# Fitting an antibody to an acidic, partly oily site on a response regulator domain

This site mixes two kinds of chemistry. Its helices place aspartates and glutamates beside leucines and methionines, with a strand and a loop nearby. Covering the oily side chains is generally favorable, but stripping water from the neighboring carboxylates is costly, and a binder has to balance the two.

The target is a response regulatory domain-containing protein from Alphaproteobacteria, and the binder is an antibody Fv. Every structure and every change in binding described here comes from computation, with nothing measured at the bench.

Target sequence: MGRSRFPQRHGAVIVDDNTLLMMDAMDIAEEAGLVAYGARNADEAIRLLEAQPDIRILFTDVQMSGSMDGYRLAATVRSRWPNVRILVTSGVRPPAGDELPEDSLFFFKPYPHQAVMSAMAQATV

Starting Fv: VH: QVQLVQSGAEVKKPGASVKVSCKASGYTYTSPRINWVRQAPRQGLEWMGMISADSGFTRYAQKFKDRVTMTRDTSTSTVYMELSSLRSEDTAVYYCARHGGYSMAIDFAYWGQGTLVTVSS VL: DIVMTQTPLSLSVTPGQPASISCRSSESLLYNGGFTLLYWYLHKPGQPPQLLIYLVSNRFSGVPDRFSGSGSGTDFTLKISRVEAEDVGVYYCMQKTQRSYTFGGGTKVEIK

Predicted starting complex, target first:
Amino acid sequence: MGRSRFPQRHGAVIVDDNTLLMMDAMDIAEEAGLVAYGARNADEAIRLLEAQPDIRILFTDVQMSGSMDGYRLAATVRSRWPNVRILVTSGVRPPAGDELPEDSLFFFKPYPHQAVMSAMAQATV
Amino acid sequence: QVQLVQSGAEVKKPGASVKVSCKASGYTYTSPRINWVRQAPRQGLEWMGMISADSGFTRYAQKFKDRVTMTRDTSTSTVYMELSSLRSEDTAVYYCARHGGYSMAIDFAYWGQGTLVTVSS
Amino acid sequence: DIVMTQTPLSLSVTPGQPASISCRSSESLLYNGGFTLLYWYLHKPGQPPQLLIYLVSNRFSGVPDRFSGSGSGTDFTLKISRVEAEDVGVYYCMQKTQRSYTFGGGTKVEIK
Repeated sequence: MGRSRFPQRHGAVIVDDNTLLMMDAMDIAEEAGLVAYGARNADEAIRLLEAQPDIRILFTDVQMSGSMDGYRLAATVRSRWPNVRILVTSGVRPPAGDELPEDSLFFFKPYPHQAVMSAMAQATV
Repeated sequence: QVQLVQSGAEVKKPGASVKVSCKASGYTYTSPRINWVRQAPRQGLEWMGMISADSGFTRYAQKFKDRVTMTRDTSTSTVYMELSSLRSEDTAVYYCARHGGYSMAIDFAYWGQGTLVTVSS
Repeated sequence: DIVMTQTPLSLSVTPGQPASISCRSSESLLYNGGFTLLYWYLHKPGQPPQLLIYLVSNRFSGVPDRFSGSGSGTDFTLKISRVEAEDVGVYYCMQKTQRSYTFGGGTKVEIK
């Protein structure tokens, strides 16, 4: 927390139960000029979205433990926060045509860091 | 095997600039982020900044931001650190370093051999 | 910038005895997402520094299990359960929570 003479930066919530992958994605979001928030499951991600109105990006893994997977989380977030841009990653096959909300982006693992960073930077325009 | 090979030692006068190179070799699984760290005689380690070799994104320590420039040449897998307006207190061994494995969270896992820069009048 | 303060400045240790090094930060090293971005390095004479511990307590590949890290918030400790001759050098803690990395002043470990 600090005083700002400029508009606050937008936030990104990063959802992955793999600690190292989560930290990598959080670093990418910071390179894109965003404030990164990490969550290990969908419930933590939803609590962050409820608490942090600056969040404009969800970047979630598909395969994760907890109450819902990343596809279901993406659908929930589109419904409750329509202004949040949705980015999804998986080491499994790409989603079928209706598995993700419209205008969602998908990144197959291992993803190029520059591609994800560019997508995050563009998502706040 | 990741290796970081740095350019050789340099002797400079106050007010000059020095440009140190760091060439990466071996396989990488992600776009490398290269950090620069120096150690002056009888002093500790001091981070100077970093460059993302694929994007060219840089972040500099506040102490150096007006004097340091980091660049890359993707065709030779080489990054450069240039320090200008040298002073005697810039005499140090300069290291490049990168993260290990597949994760930037395992930071400064691989180091170059170091480049001694001596600034004397 | 976050100031990293190490104590002691030097240790002389009888071989086989434990050593403990403290690192204190001027601000919490807790990062968004619940991680603590604290690292330990060993700088042996004539070699580049080497990574020992990442994220407070994780040993890097090839680091012997006699090295362990612990701590939270602003207070961190590196322990060597039995110091050996190859452990001689200067130990540094490092943080990166403010997108600017700072090292502690170093702790020199010597064998008596």

Numbering runs sequentially along each chain and follows no antibody convention. Each mutant is built on the best design so far and compared with it.

## 1. Heavy-chain F108G

The heavy-chain swap F108G, in CDR-H3, is computed to be favorable and is carried forward. The starting Fv cannot be placed reliably on the target, whereas this mutant can. G108 makes no persistent target contact, so the effect is probably indirect: removing the ring and freeing the backbone may let the loop settle against the site.

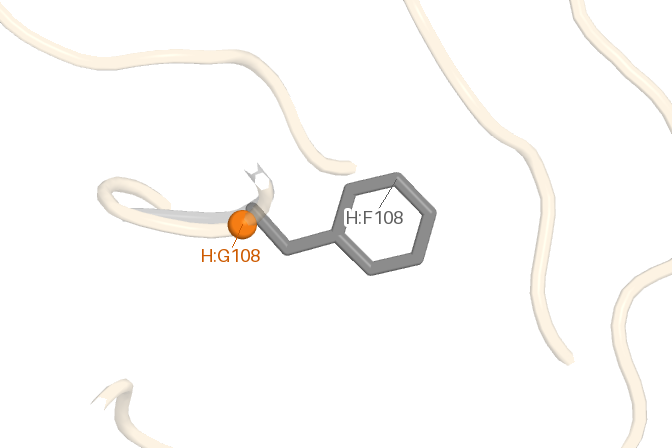
Heavy-chain F108G, with the old side chain gray and the new residue orange; target residues, blue in close-ups, are too distant to appear here. Each close-up shows one of several predicted models, with close polar atoms joined by dashes; the description keeps to bonds found in a majority of the models.

## 2. Heavy-chain S55H and S103T, light-chain Y31F and R99W

Combining heavy-chain S55H and S103T with light-chain Y31F and R99W makes predicted affinity far lower, and the swaps are dropped. Beforehand, heavy-chain S55 hydrogen-bonds to target E31, and heavy-chain S103 to target D24 while touching L20. Light-chain Y31 rests on target M26, and light-chain R99 pairs with target E30. The mutant has no dependable placement, so the damage cannot be traced to one swap.

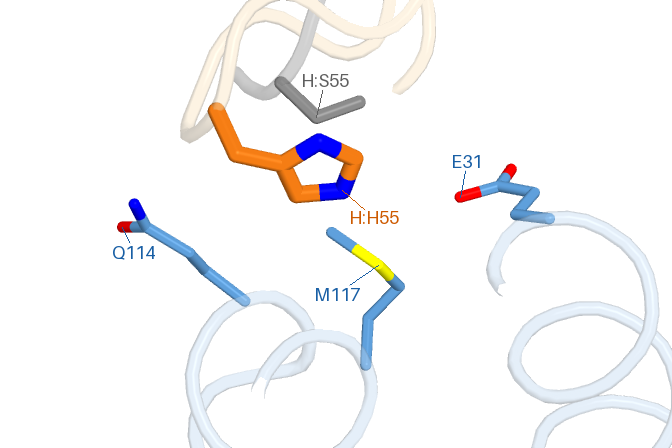
Heavy-chain S55H beside target E31, Q114 and M117.

## 3. Heavy-chain A105Y

Heavy-chain A105Y, in CDR-H3, ranks about level with the best design so far and is not kept. Alanine touches target M23, and tyrosine preserves that while reaching and hydrogen-bonding to D27. Heavy-chain M104 also gains target H113.

Meanwhile, light-chain Y31 shifts from target M26 to M23, light-chain N32 loses its bond to the target A36 backbone, and light-chain F35 leaves target M22. The gains and losses plausibly cancel.

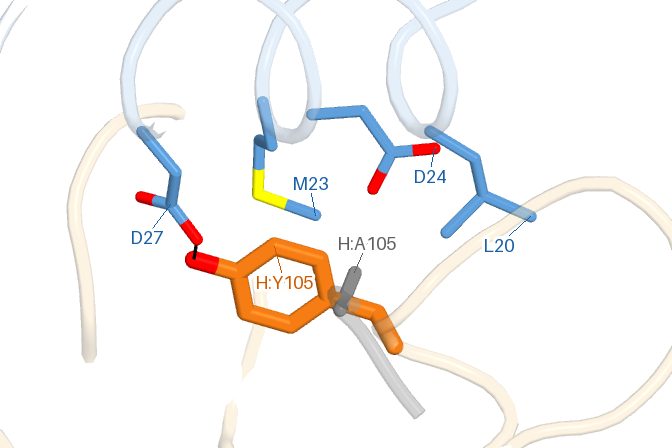
Heavy-chain A105Y with target L20, M23, D24 and D27.

## 4. Heavy-chain A105V

With heavy-chain A105V, predicted affinity is essentially unchanged, so alanine stays. Valine covers target L20 as well as M23, a natural match for a branched hydrocarbon. Heavy-chain Y102 also comes against target P110 and hydrogen-bonds to H113 and the Y111 backbone, while light-chain Y31 loses target M26. The contacts do not explain why this richer interface brings no gain.

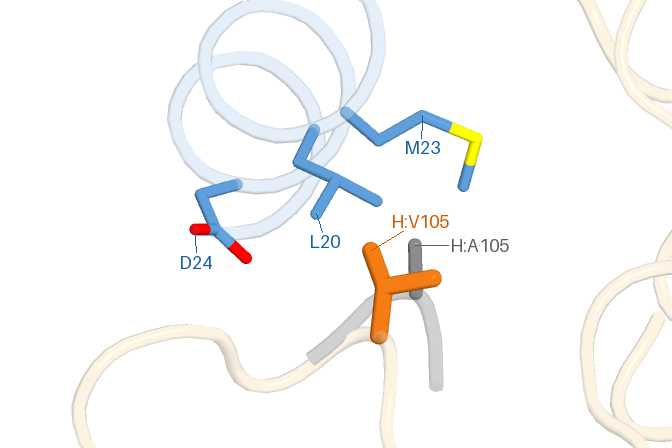
Heavy-chain A105V near target L20, M23 and D24.

## 5. Heavy-chain F57Y

Heavy-chain F57Y, in CDR-H2, scores on a par with the best design so far and is set aside. Either ring lies against target E31, and the added hydroxyl finds no target partner. Heavy-chain S52 gains a hydrogen bond to E31 and light-chain N32 meets target Y37, but heavy-chain R33 loses its salt bridge to target D27, perhaps an even trade.

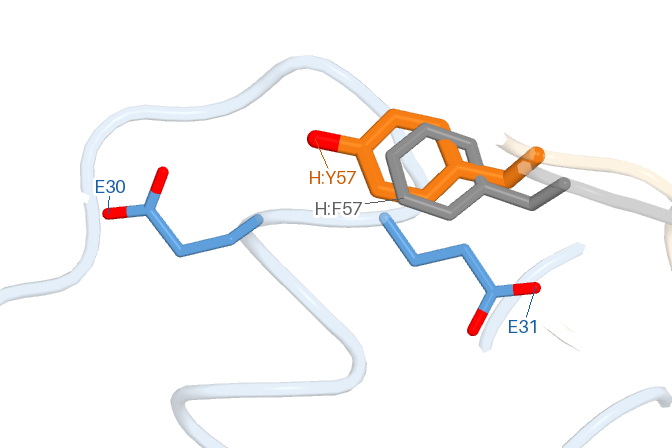
Heavy-chain F57Y beside target E30 and E31.

## 6. Heavy-chain F57R, S103N and A105S, light-chain R99E

The mutant carrying heavy-chain F57R, S103N and A105S plus light-chain R99E ranks far lower and is discarded. Its position on the target is uncertain. The heavy-chain swaps alter the ring against target E31, the hydroxyl bonded to D24 and the methyl against M23. The light-chain swap turns the salt-bridge partner of target E30 into a like charge. Repulsion is a plausible contributor, though no swap is isolated.

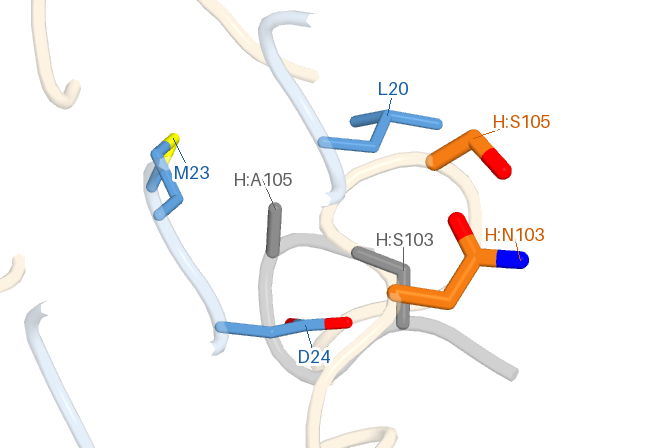
Heavy-chain S103N and A105S, laid onto the earlier design's pose, with target L20, M23 and D24.

## 7. Heavy-chain R33Y

Heavy-chain R33Y, in CDR-H1, is computed to be strongly unfavorable, and arginine stays. It lies along target D27 and forms salt bridges with D27 and E31, about a helical turn apart. With tyrosine, no clear binding geometry emerges. A rigid, neutral ring probably cannot replace a flexible cation spanning these acids.

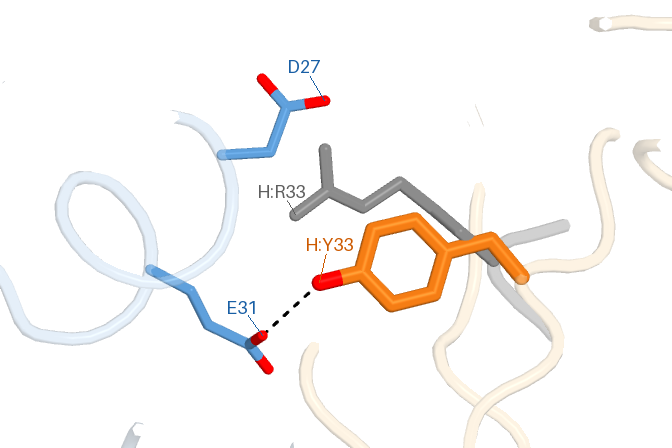
Heavy-chain R33Y with target D27 and E31.

## 8. Heavy-chain S52D

Predicted affinity is lower for heavy-chain S52D, in CDR-H2, so serine remains. It only grazes target E31, yet the aspartate mutant no longer settles convincingly on the site. The likely cause is a new negative charge next to that glutamate.

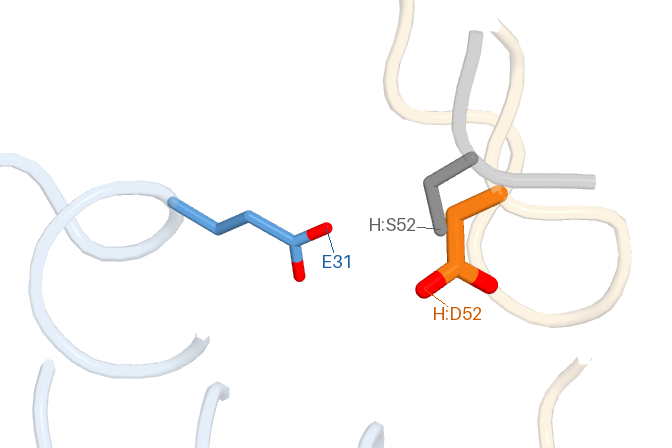
Heavy-chain S52D next to target E31.

## 9. Heavy-chain R33N

Heavy-chain R33N scores far below the best design so far and is rejected. The modelled complex becomes unreliable. Asparagine can donate hydrogen bonds, but it lacks the reach and charge that arginine offers target D27 and E31. Together with the tyrosine result, this suggests that polarity alone is not enough here.

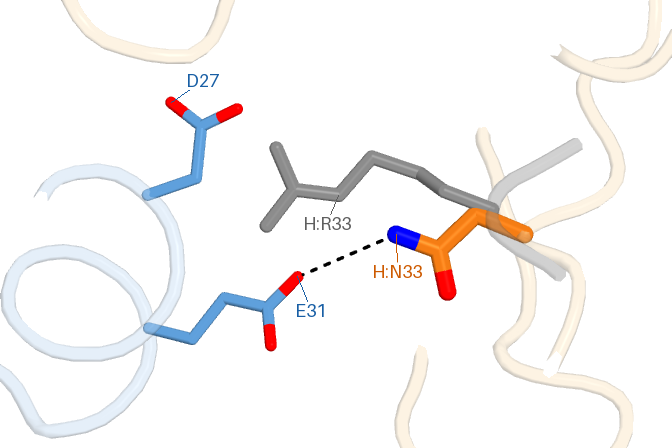
Heavy-chain R33N with target D27 and E31.

## 10. Heavy-chain S55N

Heavy-chain S55N, in CDR-H2, ranks lower and is not kept. Asparagine preserves serine's hydrogen bond to target E31, and heavy-chain S52 gains one to the same acid. Farther off, light-chain R99 loses its salt bridge to target E30. The larger amide may fit less comfortably, but these contacts do not clearly explain the decline.

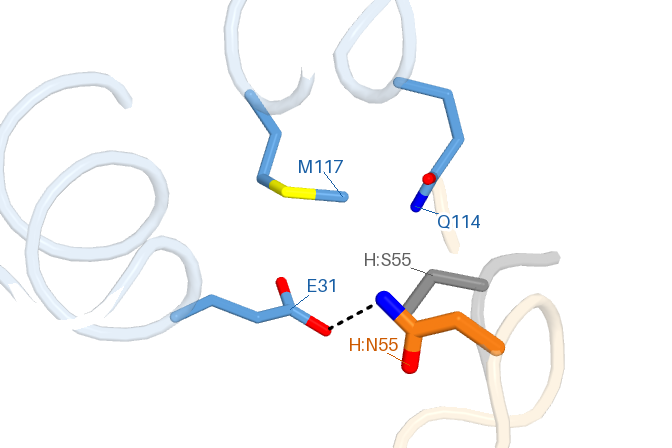
Heavy-chain S55N near target E31, Q114 and M117.

## 11. Heavy-chain Y102W and M104F, light-chain Y31D and R99K

Together, heavy-chain Y102W and M104F and light-chain Y31D and R99K are computed to be unfavorable, and none is retained. Before the swaps, heavy-chain Y102 skims target D24, while heavy-chain M104 lies over D24 and D27 and bonds to D24 through its backbone. Light-chain Y31 and R99 engage target M26 and E30, respectively. Bulkier rings may crowd CDR-H3, and aspartate is a poor partner for methionine, but the mutant's placement is too uncertain to tell.

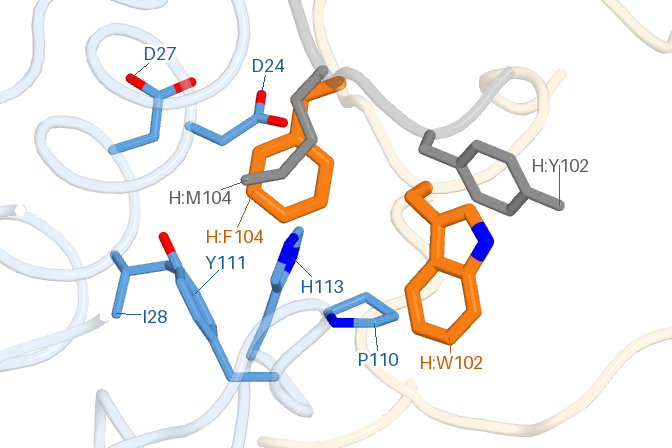
Heavy-chain M104F and Y102W among target D24, D27, I28, P110, Y111 and H113.

## 12. Heavy-chain S103G

Heavy-chain S103G, in CDR-H3, scores below the best design so far, so serine stays. Glycine removes a side chain from the residue that touches target L20 and hydrogen-bonds to D24, and the Fv loses its well-defined orientation. Both the missing hydroxyl and a looser backbone could contribute.

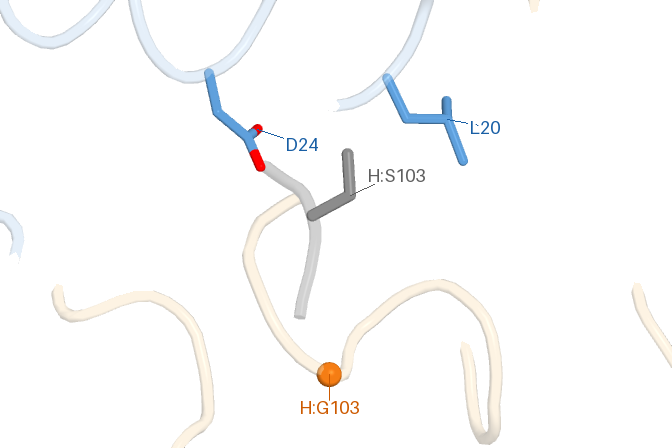
Heavy-chain S103G, overlaid on the earlier design's pose, with target L20 and D24.

## 13. Heavy-chain S52K, F57E, M104Y and I106M

With heavy-chain S52K, F57E, M104Y and I106M, predicted affinity is much lower, and the set is dropped. Originally, S52 and F57 border target E31, M104 covers target D24 and D27, and I106 brushes target L20. No trustworthy arrangement is found for the mutant. A glutamate facing E31 and a stiff ring replacing methionine are both suspects, but their effects cannot be separated.

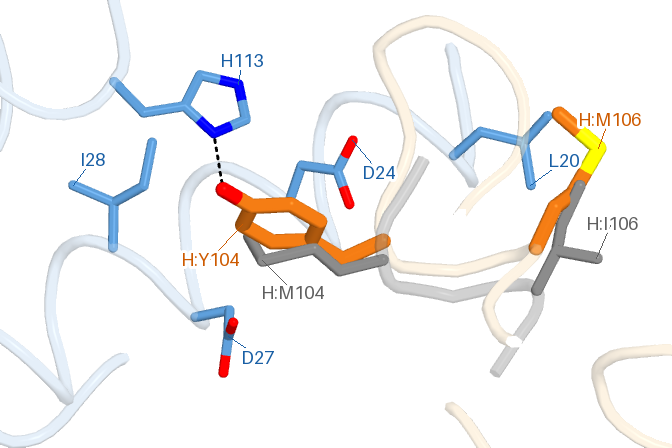
Heavy-chain M104Y and I106M with target L20, D24, D27, I28 and H113.

## 14. Heavy-chain S52R

Heavy-chain S52R is computed to be roughly neutral and is not adopted. Where serine hardly reaches target E31, arginine lies against it, forms a salt bridge and hydrogen-bonds to target H113. However, heavy-chain Y29 loses target P110, heavy-chain M104 loses its packing against target D24, and light-chain R99 parts from target E30. This position tolerates arginine better than aspartate, but accommodating its length may cost what its charge gains.

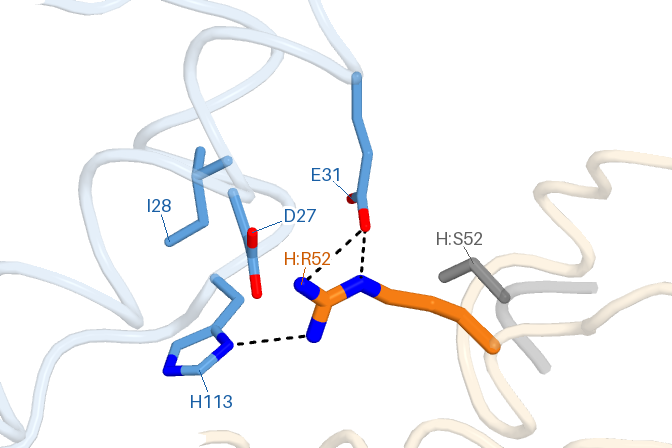
Heavy-chain S52R beside target D27, I28, E31 and H113.

## 15. Heavy-chain F57W

Heavy-chain F57W leaves the ranking about where it is, and phenylalanine stays. The indole rests on target E31 as the phenyl ring does. As with tyrosine, the salt bridge between heavy-chain R33 and target D27 disappears. The position seems to accept different aromatic rings without rewarding extra size.

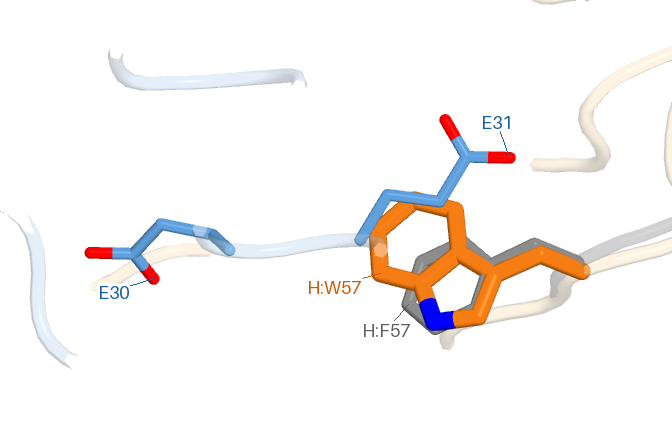
Heavy-chain F57W near target E30 and E31.

## 16. Light-chain G34L

Light-chain G34L, in CDR-L1, ranks higher and becomes the best design so far. Glycine has no lasting target contact, whereas leucine reaches target M22, G38 and R40, where helix and strand lie together. Light-chain N32 also gains contact with target M26. Leucine probably helps by covering unused surface while leaving the existing contacts in place.

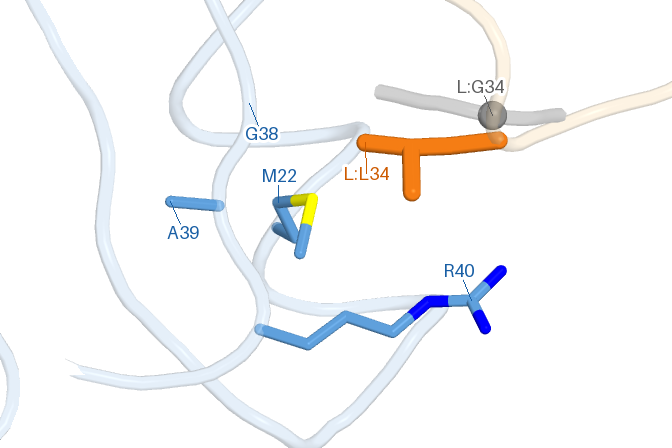
Light-chain G34L with target M22, G38, A39 and R40.

## 17. Heavy-chain D54E and A105V, light-chain N32Q and R99P

The mutant with heavy-chain D54E and A105V and light-chain N32Q and R99P scores far above the best design so far, and all four swaps are kept. Heavy-chain E54 settles against target Q114, which the shorter aspartate only grazes. Heavy-chain V105 adds target L20 to M23, and heavy-chain Y102 again engages target P110, H113 and the Y111 backbone.

Light-chain Q32 retains the hydrogen bonds to the target backbone at A36 and G38 but no longer touches M26. Light-chain P99 gives up the salt bridge to target E30 and makes no stable contact, though it may stiffen CDR-L3. Light-chain L34 loses target M22, and heavy-chain R33 loses a hydrogen bond to the target D27 backbone.

No single swap can take the credit. A105V alone is neutral in mutant 4 despite the same Y102 contacts, so the gain presumably depends on the other swaps or on the combination.

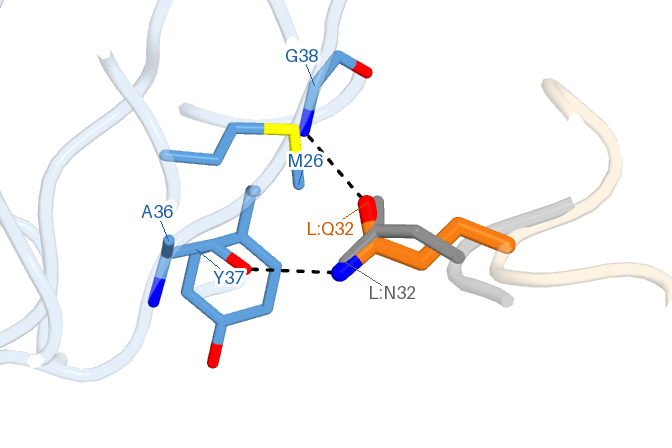
Light-chain N32Q beside target M26, A36, Y37 and G38.

## The resulting design

Mutant 17 is the overall best, ranking far higher than the start with a confidently predicted interface. It carries heavy-chain D54E, A105V and F108G, and light-chain N32Q, G34L and R99P.

Final Fv: VH: QVQLVQSGAEVKKPGASVKVSCKASGYTYTSPRINWVRQAPRQGLEWMGMISAESGFTRYAQKFKDRVTMTRDTSTSTVYMELSSLRSEDTAVYYCARHGGYSMVIDGAYWGQGTLVTVSS VL: DIVMTQTPLSLSVTPGQPASISCRSSESLLYQGLFTLLYWYLHKPGQPPQLLIYLVSNRFSGVPDRFSGSGSGTDFTLKISRVEAEDVGVYYCMQKTQPSYTFGGGTKVEIK

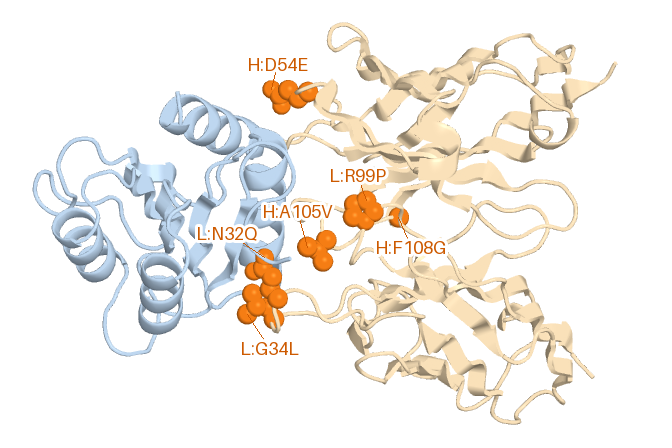
The whole final complex, with the target pale blue, the binder pale orange and side chains that differ from the start as orange spheres.

## What this target wants

At the target's acids, the predictions favor a long cation and small hydrogen-bond donors. Heavy-chain R33 spans target D27 and E31, while heavy-chain S103 and the M104 backbone bond to target D24. Around target E31, serines suit heavy-chain positions 52 and 55, and an aromatic ring suits 57.

Over target L20, M22, M23 and M26, the favored design spreads nonpolar and aromatic side chains: heavy-chain V105 and light-chain Y31, F35, L37 and L55. On one flank, light-chain Q32 offers an amide to the target's strand and light-chain L34 covers target G38 and R40. On the other, heavy-chain T30, Y102 and M104 meet target H113. The only swaps computed to help on their own are leucine at light-chain 34 and glycine at heavy-chain 108.

The predictions argue against neutral replacements for heavy-chain R33, an acid at heavy-chain 52, asparagine at heavy-chain 55 and glycine at heavy-chain 103. They also give little reward to larger side chains that win new contacts while displacing existing ones.